Client: The target is FbpC, a bacterial ATP-binding protein for Fe(3+) import.

Target sequence: MNHTIEVKNVYKSFKNIEVLHDVSLQADKGSICGIIGRNGSGKTVLFKCICGFLQTDRGEIQIEGKAVGRDKSTLSNLGIIIESPGFLRHYSGYKNLGFLMGLNGKPDREKINDVLDLVGLAEQKNKKVGKYSMGMRQRLGIAQAIMEDQNILILDEPMNGLDNQGVEDMRQLLLKLKEKGNTILLASHNQEDIRQLCDSVYEMDLGRIQRK

Starting minibinder: DELAELLRFARFLKSNLPIRGLRDEDPDSFIGKMRRRIDRWERAFEDGDMSEEVREKVKDEAEEMLDMLEERMR

Here is the predicted structure of the unmutated complex.
Amino acid sequence: MNHTIEVKNVYKSFKNIEVLHDVSLQADKGSICGIIGRNGSGKTVLFKCICGFLQTDRGEIQIEGKAVGRDKSTLSNLGIIIESPGFLRHYSGYKNLGFLMGLNGKPDREKINDVLDLVGLAEQKNKKVGKYSMGMRQRLGIAQAIMEDQNILILDEPMNGLDNQGVEDMRQLLLKLKEKGNTILLASHNQEDIRQLCDSVYEMDLGRIQRK
Amino acid sequence: DELAELLRFARFLKSNLPIRGLRDEDPDSFIGKMRRRIDRWERAFEDGDMSEEVREKVKDEAEEMLDMLEERMR
């Protein structure tokens, strides 16, 4: 099976307001698939449907051949940034990651330290998140999305809040993850991110999608 | 606002349970207890039932959950 993520003819409405209309896309294994579009075009709702946070009205979504949204279906190995993560302001970045990793069992301290170093937060790991800049919170969000060796990443505007050096650091990180075989679905309004990172591109407008 | 922070945290944890494959069907397990508490908190918030007594109970339950998560980090 060549497609890690398959979205087939998906529709979604809220209180009779249609947000997704006949949306289809495919993300190949080991590639970066970009979605461009204006705010309000449906990108976030689509990502929520792909992650199983929202149930579609029609159509089907598969991840690694498994249907999303069926009863008792379990998604695994997804690293996700959708909207602002709900980190605890009074706890450090290190502890916030430990809480999330602790959902699966005993947190791996070395892994937490490694991922914080990877995103450039090693020297601020014990600083309370409430004192983090927007860029530091975004780096922590990326860290939580990759800290458990997730092989599929679904990233909604992951560069927001980063300075120029931070954006370049994250581009290199995403390319490295792709080289390791990760599949990445990326939403961005920044054309340079799309041009530098993406193997395939879809454009979303008014709830409709088209391959570019 | 402490309660707003707890709600954001609860929503964030809830979103992480299914994507980490944690649909534990044992209601007395750590994950089962966590899911039920978060579901109760969200229902109370959506219904506007955030009296002083409900807020205190949510804070107590959230502290217990955080203590359990911190213990896992030891």

Consultant: All structures here are modelled, so every binding effect is a prediction rather than a measurement.

Client: What do the binder swaps E5→T and I19→L do?

Consultant: The variant ranks lower than the start, which remains our reference, the best design so far. E5 lies against target L88 and R89 and hydrogen-bonds to R89's backbone, whereas threonine only grazes target H90. L19 keeps target F53 and I80 but loses L78. Either loss could matter.

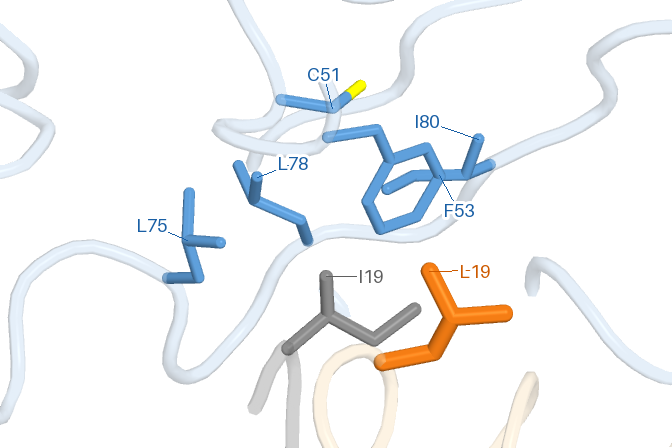
I19→L near target F53, L78 and I80, with the old side chain gray, the new one orange and target residues blue. Only one of the repeated predictions is pictured each time, with dashes for its possible hydrogen bonds; some don't hold up in repeat predictions, and the text doesn't count them.

Client: What about F12→I with R23→Q?

Consultant: Computed binding goes down. The F12 ring spans target P85, G86, F87, L100 and Q144, while isoleucine reaches only G86. Q23 meets target K72. The shrunken contact may contribute, but neither swap is tested alone.

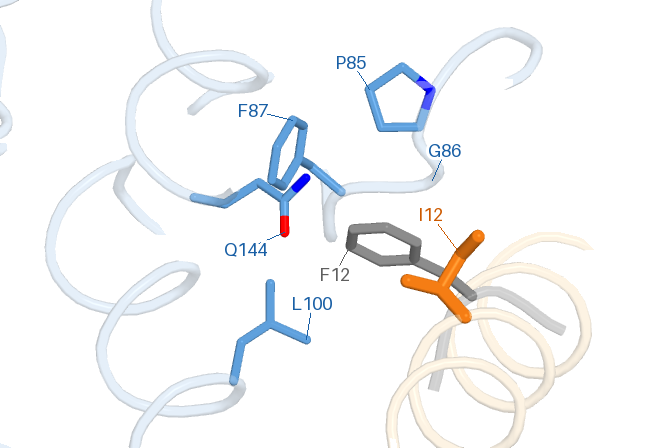
F12→I beside target P85, G86, F87, L100 and Q144.

Client: And E25→R with L69→A?

Consultant: This variant is predicted to bind much more weakly, with no reliable placement. Alanine removes most of a side chain resting on target F99, a plausible cost. The charge reversal near target K72 could also hurt.

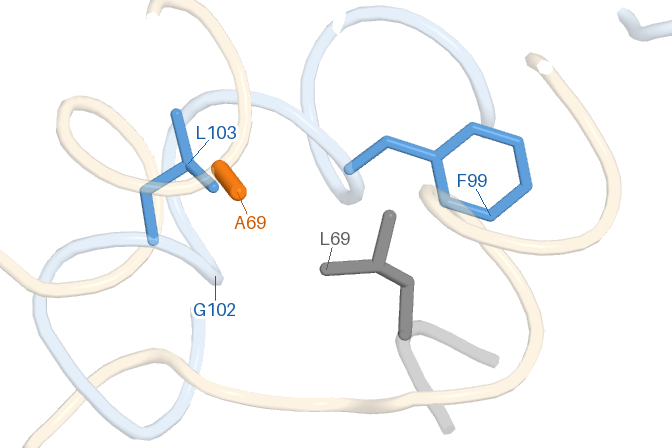
L69→A overlaid on the reference pose, near target F99, G102 and L103.

Client: How do F9→R, R20→Q and R23→K fare?

Consultant: They score far below the reference, and the pose is uncertain. Arginine puts charge where F9 meets hydrophobic target L88, and glutamine cannot keep R20's salt bridge to target E148. Both look costlier than the conservative swap at 23.

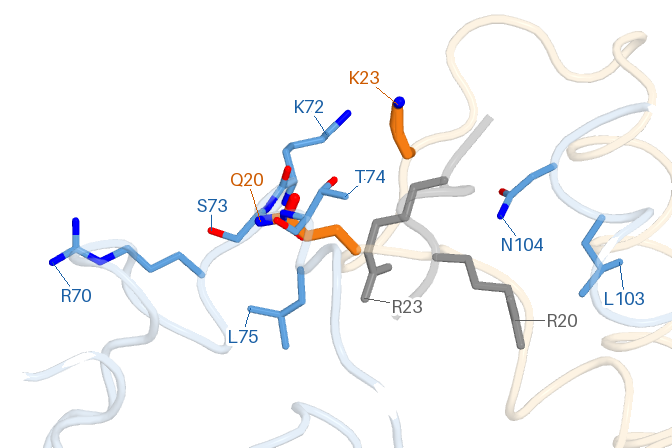
R20→Q and R23→K overlaid on the reference pose, near target K72, S73 and L103.

Client: What happens with F9→Y, L17→F and E70→F?

Consultant: Computed binding drops. The first two enlarge side chains touching target L88 and L103, and the third removes a salt bridge to target K95. Without a trustworthy pose, the cause stays open.

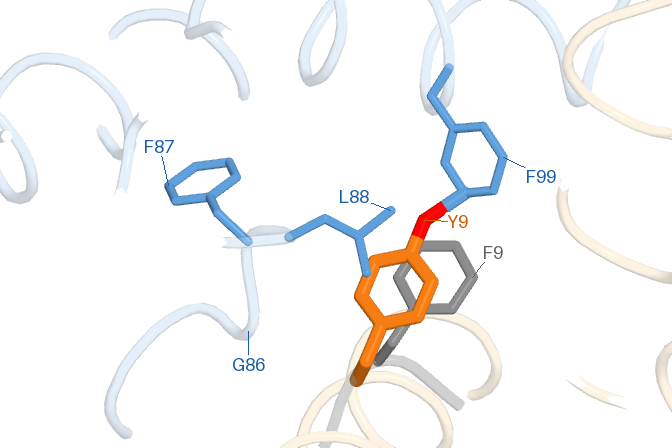
F9→Y beside target F87, L88 and F99.

Client: And L22→M, L66→A and R74→I?

Consultant: That variant ranks far lower and cannot be placed confidently. In the reference, L22 touches target L103 and N104, R74 is peripheral, and L66 nestles among target L88, Y91 and F99. Alanine probably leaves that hydrophobic patch underfilled.

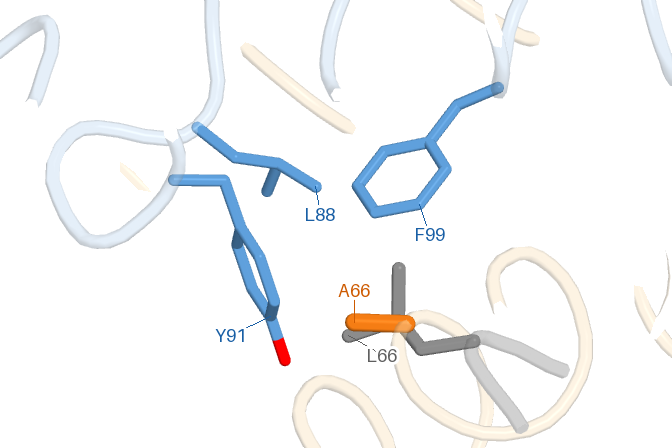
L66→A beside target L88, Y91 and F99.

Client: What about L17→Q with R72→I?

Consultant: It is predicted to bind more weakly, in an uncertain orientation. Glutamine makes a contact with target L103 polar, while isoleucine lacks the group R72 uses to hydrogen-bond to target G102's backbone. Either could be responsible.

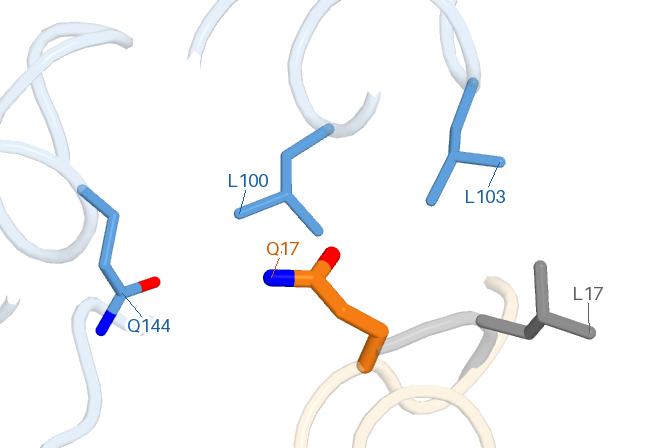
L17→Q overlaid on the reference pose, near target L100, L103 and Q144.

Client: How about P18→H with I19→L?

Consultant: Computed binding goes up sharply, and this becomes the reference. Proline only brushes target L75, but histidine lies against target G52, F53 and L75 and hydrogen-bonds to C51's backbone. L19 retains isoleucine's contacts with target F53, L78 and I80. The new contacts suggest H18 drives the gain, although it is never tested alone.

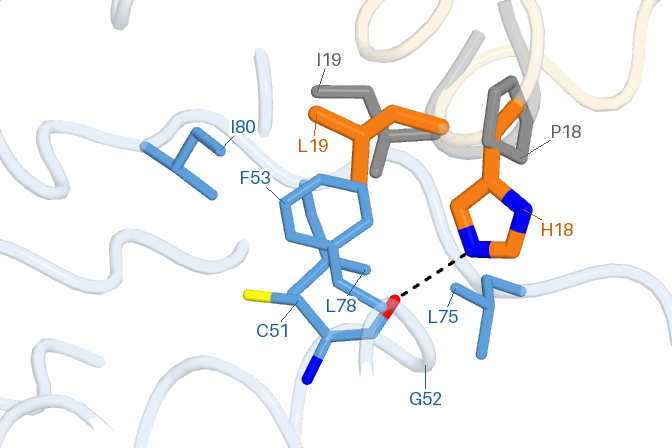
P18→H and I19→L beside target C51, G52, F53, L75, L78 and I80.

Client: What do F30→S, E70→T and R74→K do?

Consultant: They score about level with the reference and are not kept. T70 gives up a hydrogen bond to target Y91 and the K95 salt bridge, K74 loses a backbone hydrogen bond to target K106, and S30 loses a marginal contact. Those interactions appear dispensable here.

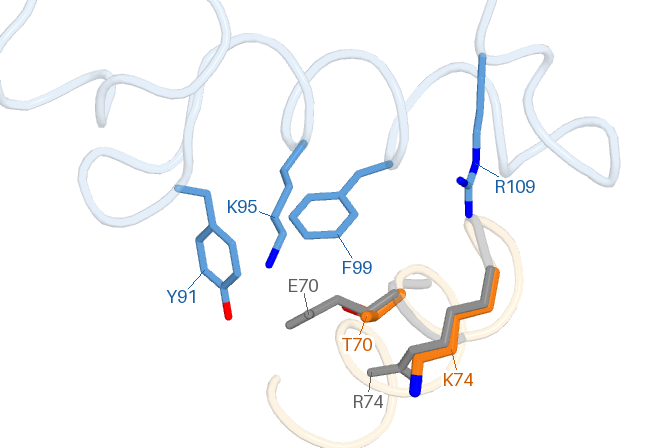
E70→T and R74→K near target Y91, K95, F99 and R109.

Client: And L13→K, N16→H and E70→Y?

Consultant: Computed binding falls steeply, leaving no dependable pose. Lysine brings charge to L13's hydrophobic contact with target L103, a likely penalty. The larger rings replacing lightly engaged N16 and salt-bridging E70 cannot be judged separately.

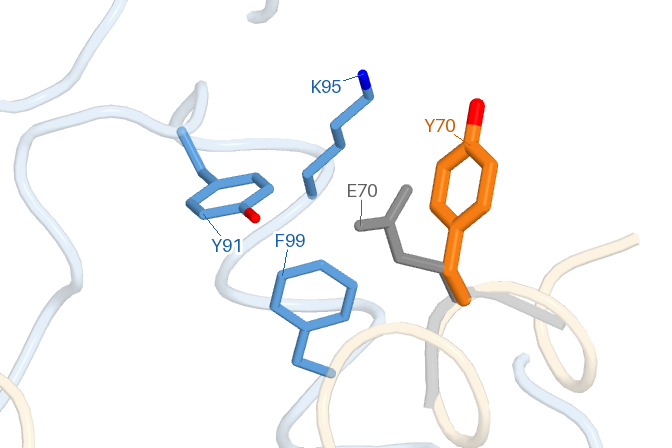
E70→Y beside target Y91, K95 and F99.

Client: What about L17→I, L66→Q and L69→N?

Consultant: The variant scores far below the reference. I17 nearly loses target L103. Q66 keeps target L88 and Y91 but loses F99, which N69 still touches. Polar amides are probably poor substitutes for leucine on this greasy surface. Binder E5 and H18 also lose their hydrogen bonds to the target backbone.

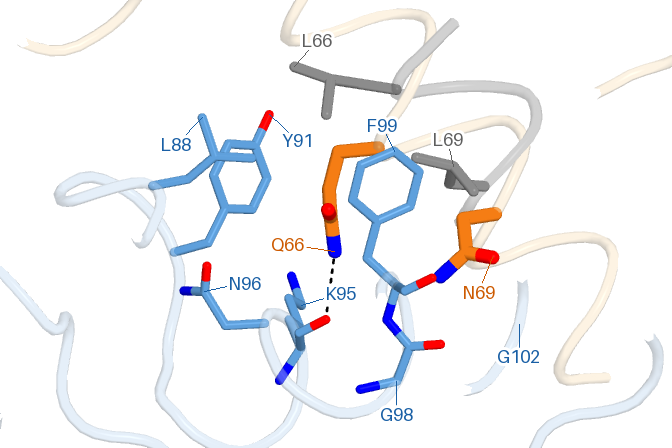
L66→Q and L69→N near target L88, Y91 and F99.

Client: How does L13→M with R72→A fare?

Consultant: It ranks much lower. Methionine still meets target L103, but alanine loses the hydrogen bond to target G102's backbone and only skims K106 and P107. That loss may explain the drop, though flexible methionine might also fit less well.

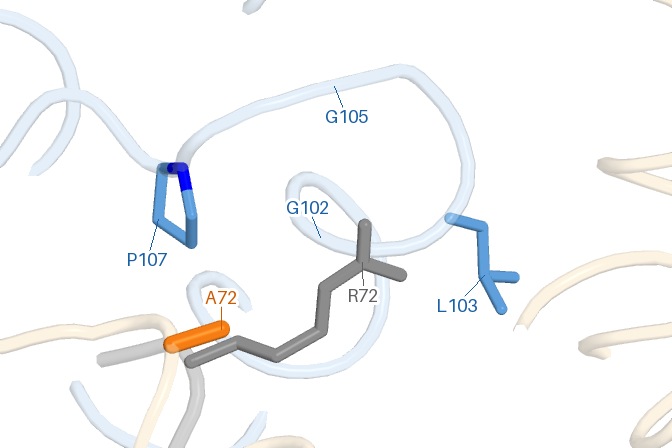
R72→A near target G102, G105 and P107.

Client: And N16→H with R23→E?

Consultant: This variant is predicted to bind more tightly and becomes the reference. Where asparagine hardly reaches the target, histidine settles against its L100 and L103 and hydrogen-bonds to E148. A ring with polar nitrogens plausibly suits this boundary between hydrophobic and charged surface. Position 23 has no stable contact before or after, though an indirect effect is possible. Binder R20 also gains a hydrogen bond to target S76's backbone.

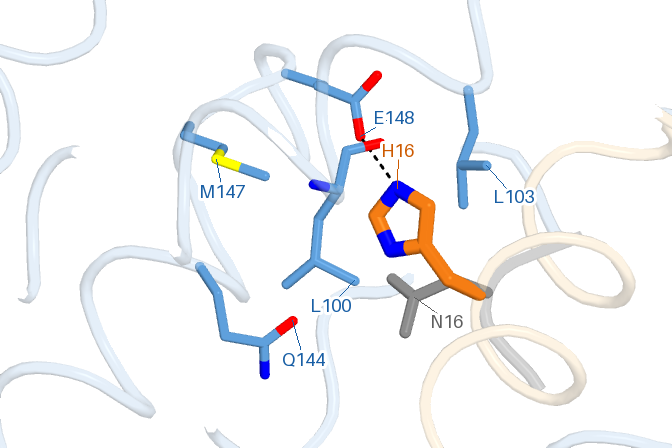
N16→H beside target L100, L103 and E148.

Client: What happens with E5→T and L66→I?

Consultant: Computed binding is essentially unchanged, so the reference stays. Threonine again loses the hold on target L88 and R89, suggesting it is not essential here. I66 covers target L88, Y91 and F99, as leucine does.

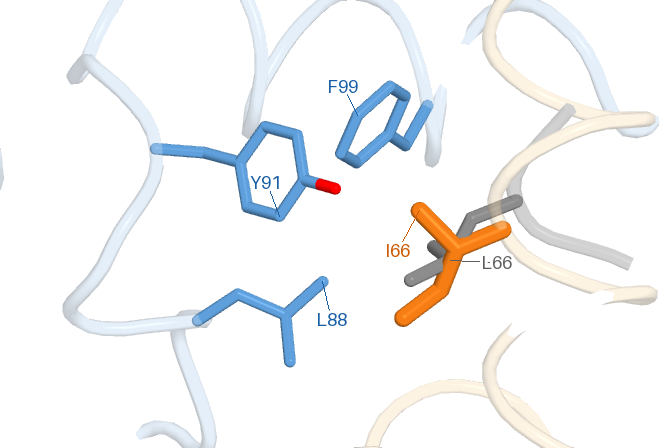
L66→I beside target L88, Y91 and F99.

Client: And L66→I with I31→V and M34→I?

Consultant: It scores above the reference, and all three swaps carry forward. I66 keeps the same partners, V31 and I34 draw back from target L103, and binder R72 gains contact with target G102, G105 and K106. The helices may settle differently, but the swapped residues' own contacts do not explain the gain.

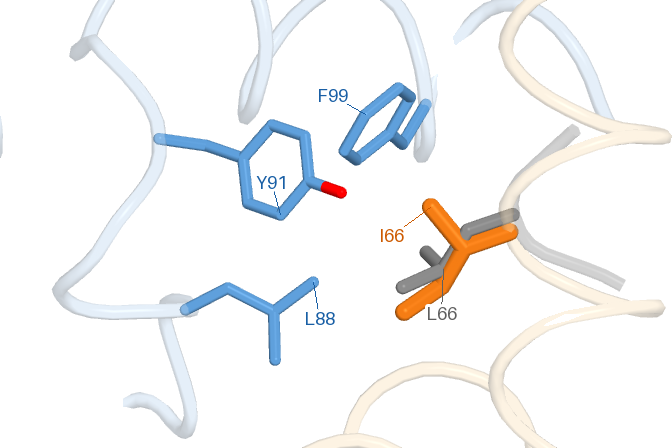
L66→I with target L88, Y91 and F99.

Client: What about L22→V with L69→H?

Consultant: Predicted binding is much weaker. Valine loosens the contact with target N104. Histidine touches target F99 and G102 and even hydrogen-bonds to F99's backbone, yet binder E5 loses target L88 and binder F12 loses target P85. The polar ring may shift the binder at a cost its new bond cannot repay.

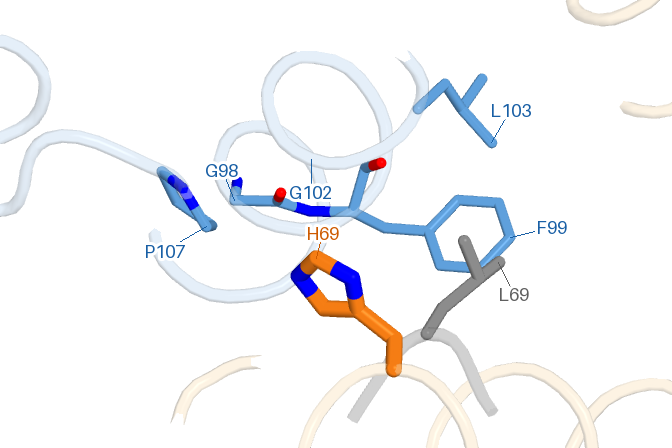
L69→H near target F99, G102 and L103.

Client: How do R8→T, V31→F and L69→F fare?

Consultant: They rank far lower. T8 stays marginal, F31 finds no lasting contact, and F69 reaches target L103 as well as F99. Although new hydrogen bonds form elsewhere, binder H16 loses its bond to target E148 and binder H18 loses target L75. Extra bulk at 31 or 69 may displace the first helix.

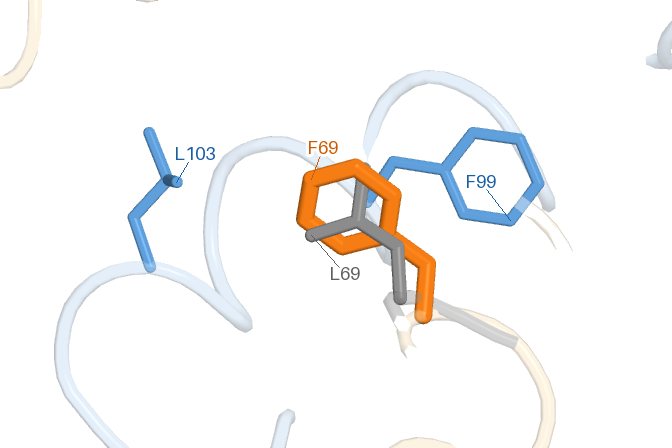
L69→F beside target F99 and L103.

Client: And F12→I with D24→S?

Consultant: The variant ranks about the same and is not kept. Of the ring's partners, isoleucine retains only target L100, and serine loses a salt bridge to target K72. New contacts, from binder E5 to target R89 and binder L13 to target L100, may compensate. The ring at 12 thus seems replaceable in this setting.

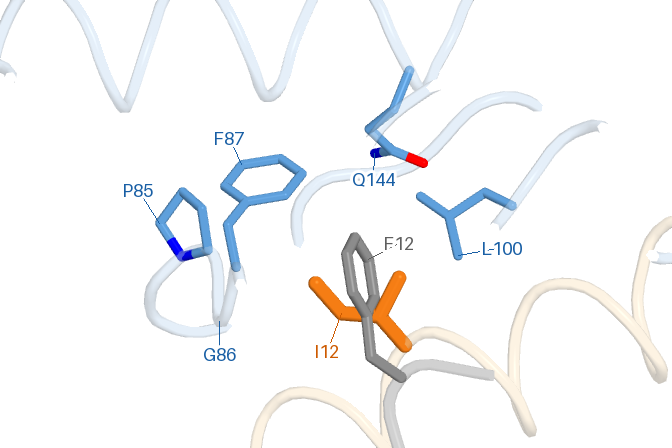
F12→I near target P85, G86, F87, L100 and Q144.

Client: Which design is best overall?

Consultant: The one carrying N16→H, P18→H, I19→L, R23→E, I31→V, M34→I and L66→I. It is predicted to bind much more tightly than the start, with a confidently modelled interface.

Final sequence: DELAELLRFARFLKSHLHLRGLEDEDPDSFVGKIRRRIDRWERAFEDGDMSEEVREKVKDEAEEMIDMLEERMR

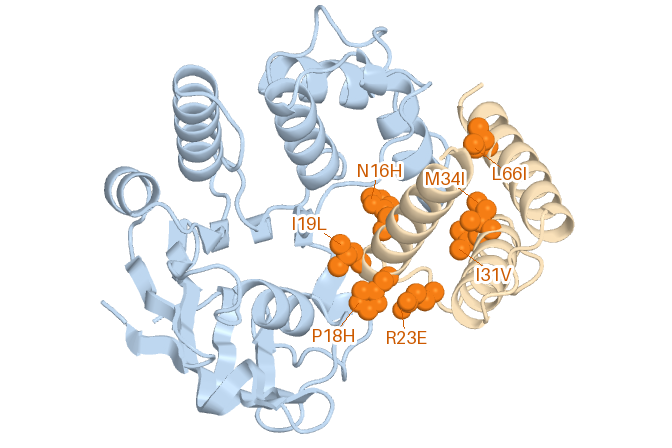
The final complex, with the target pale blue, the binder pale orange and side chains that differ from the start as orange spheres.

Client: What does this target want from a binder?

Consultant: The predictions favor hydrophobic contacts from the first and third helices, edged with hydrogen bonds, though grouped swaps make each position's role an inference. On the first helix, they favor H16 between target L100, L103 and E148, and H18 against the target's C51 to F53 stretch. Binder F9 covers target L88 and F99, leucines at 13 and 17 meet target L103, and an aliphatic residue at 19 meets target F53, L78 and I80.

On the third helix, they favor leucine or isoleucine at 66 and leucine at 69 around target F99, with R72 reaching target G102's backbone. Binder positions 5, 12, 24 and 70 can tolerate change in some combinations.

They argue against charge at 9 or 13, small or polar residues at 66 or 69, rings at 69, and giving up R72. Every variant that replaces L69 ranks far lower, even when the new side chain adds contacts.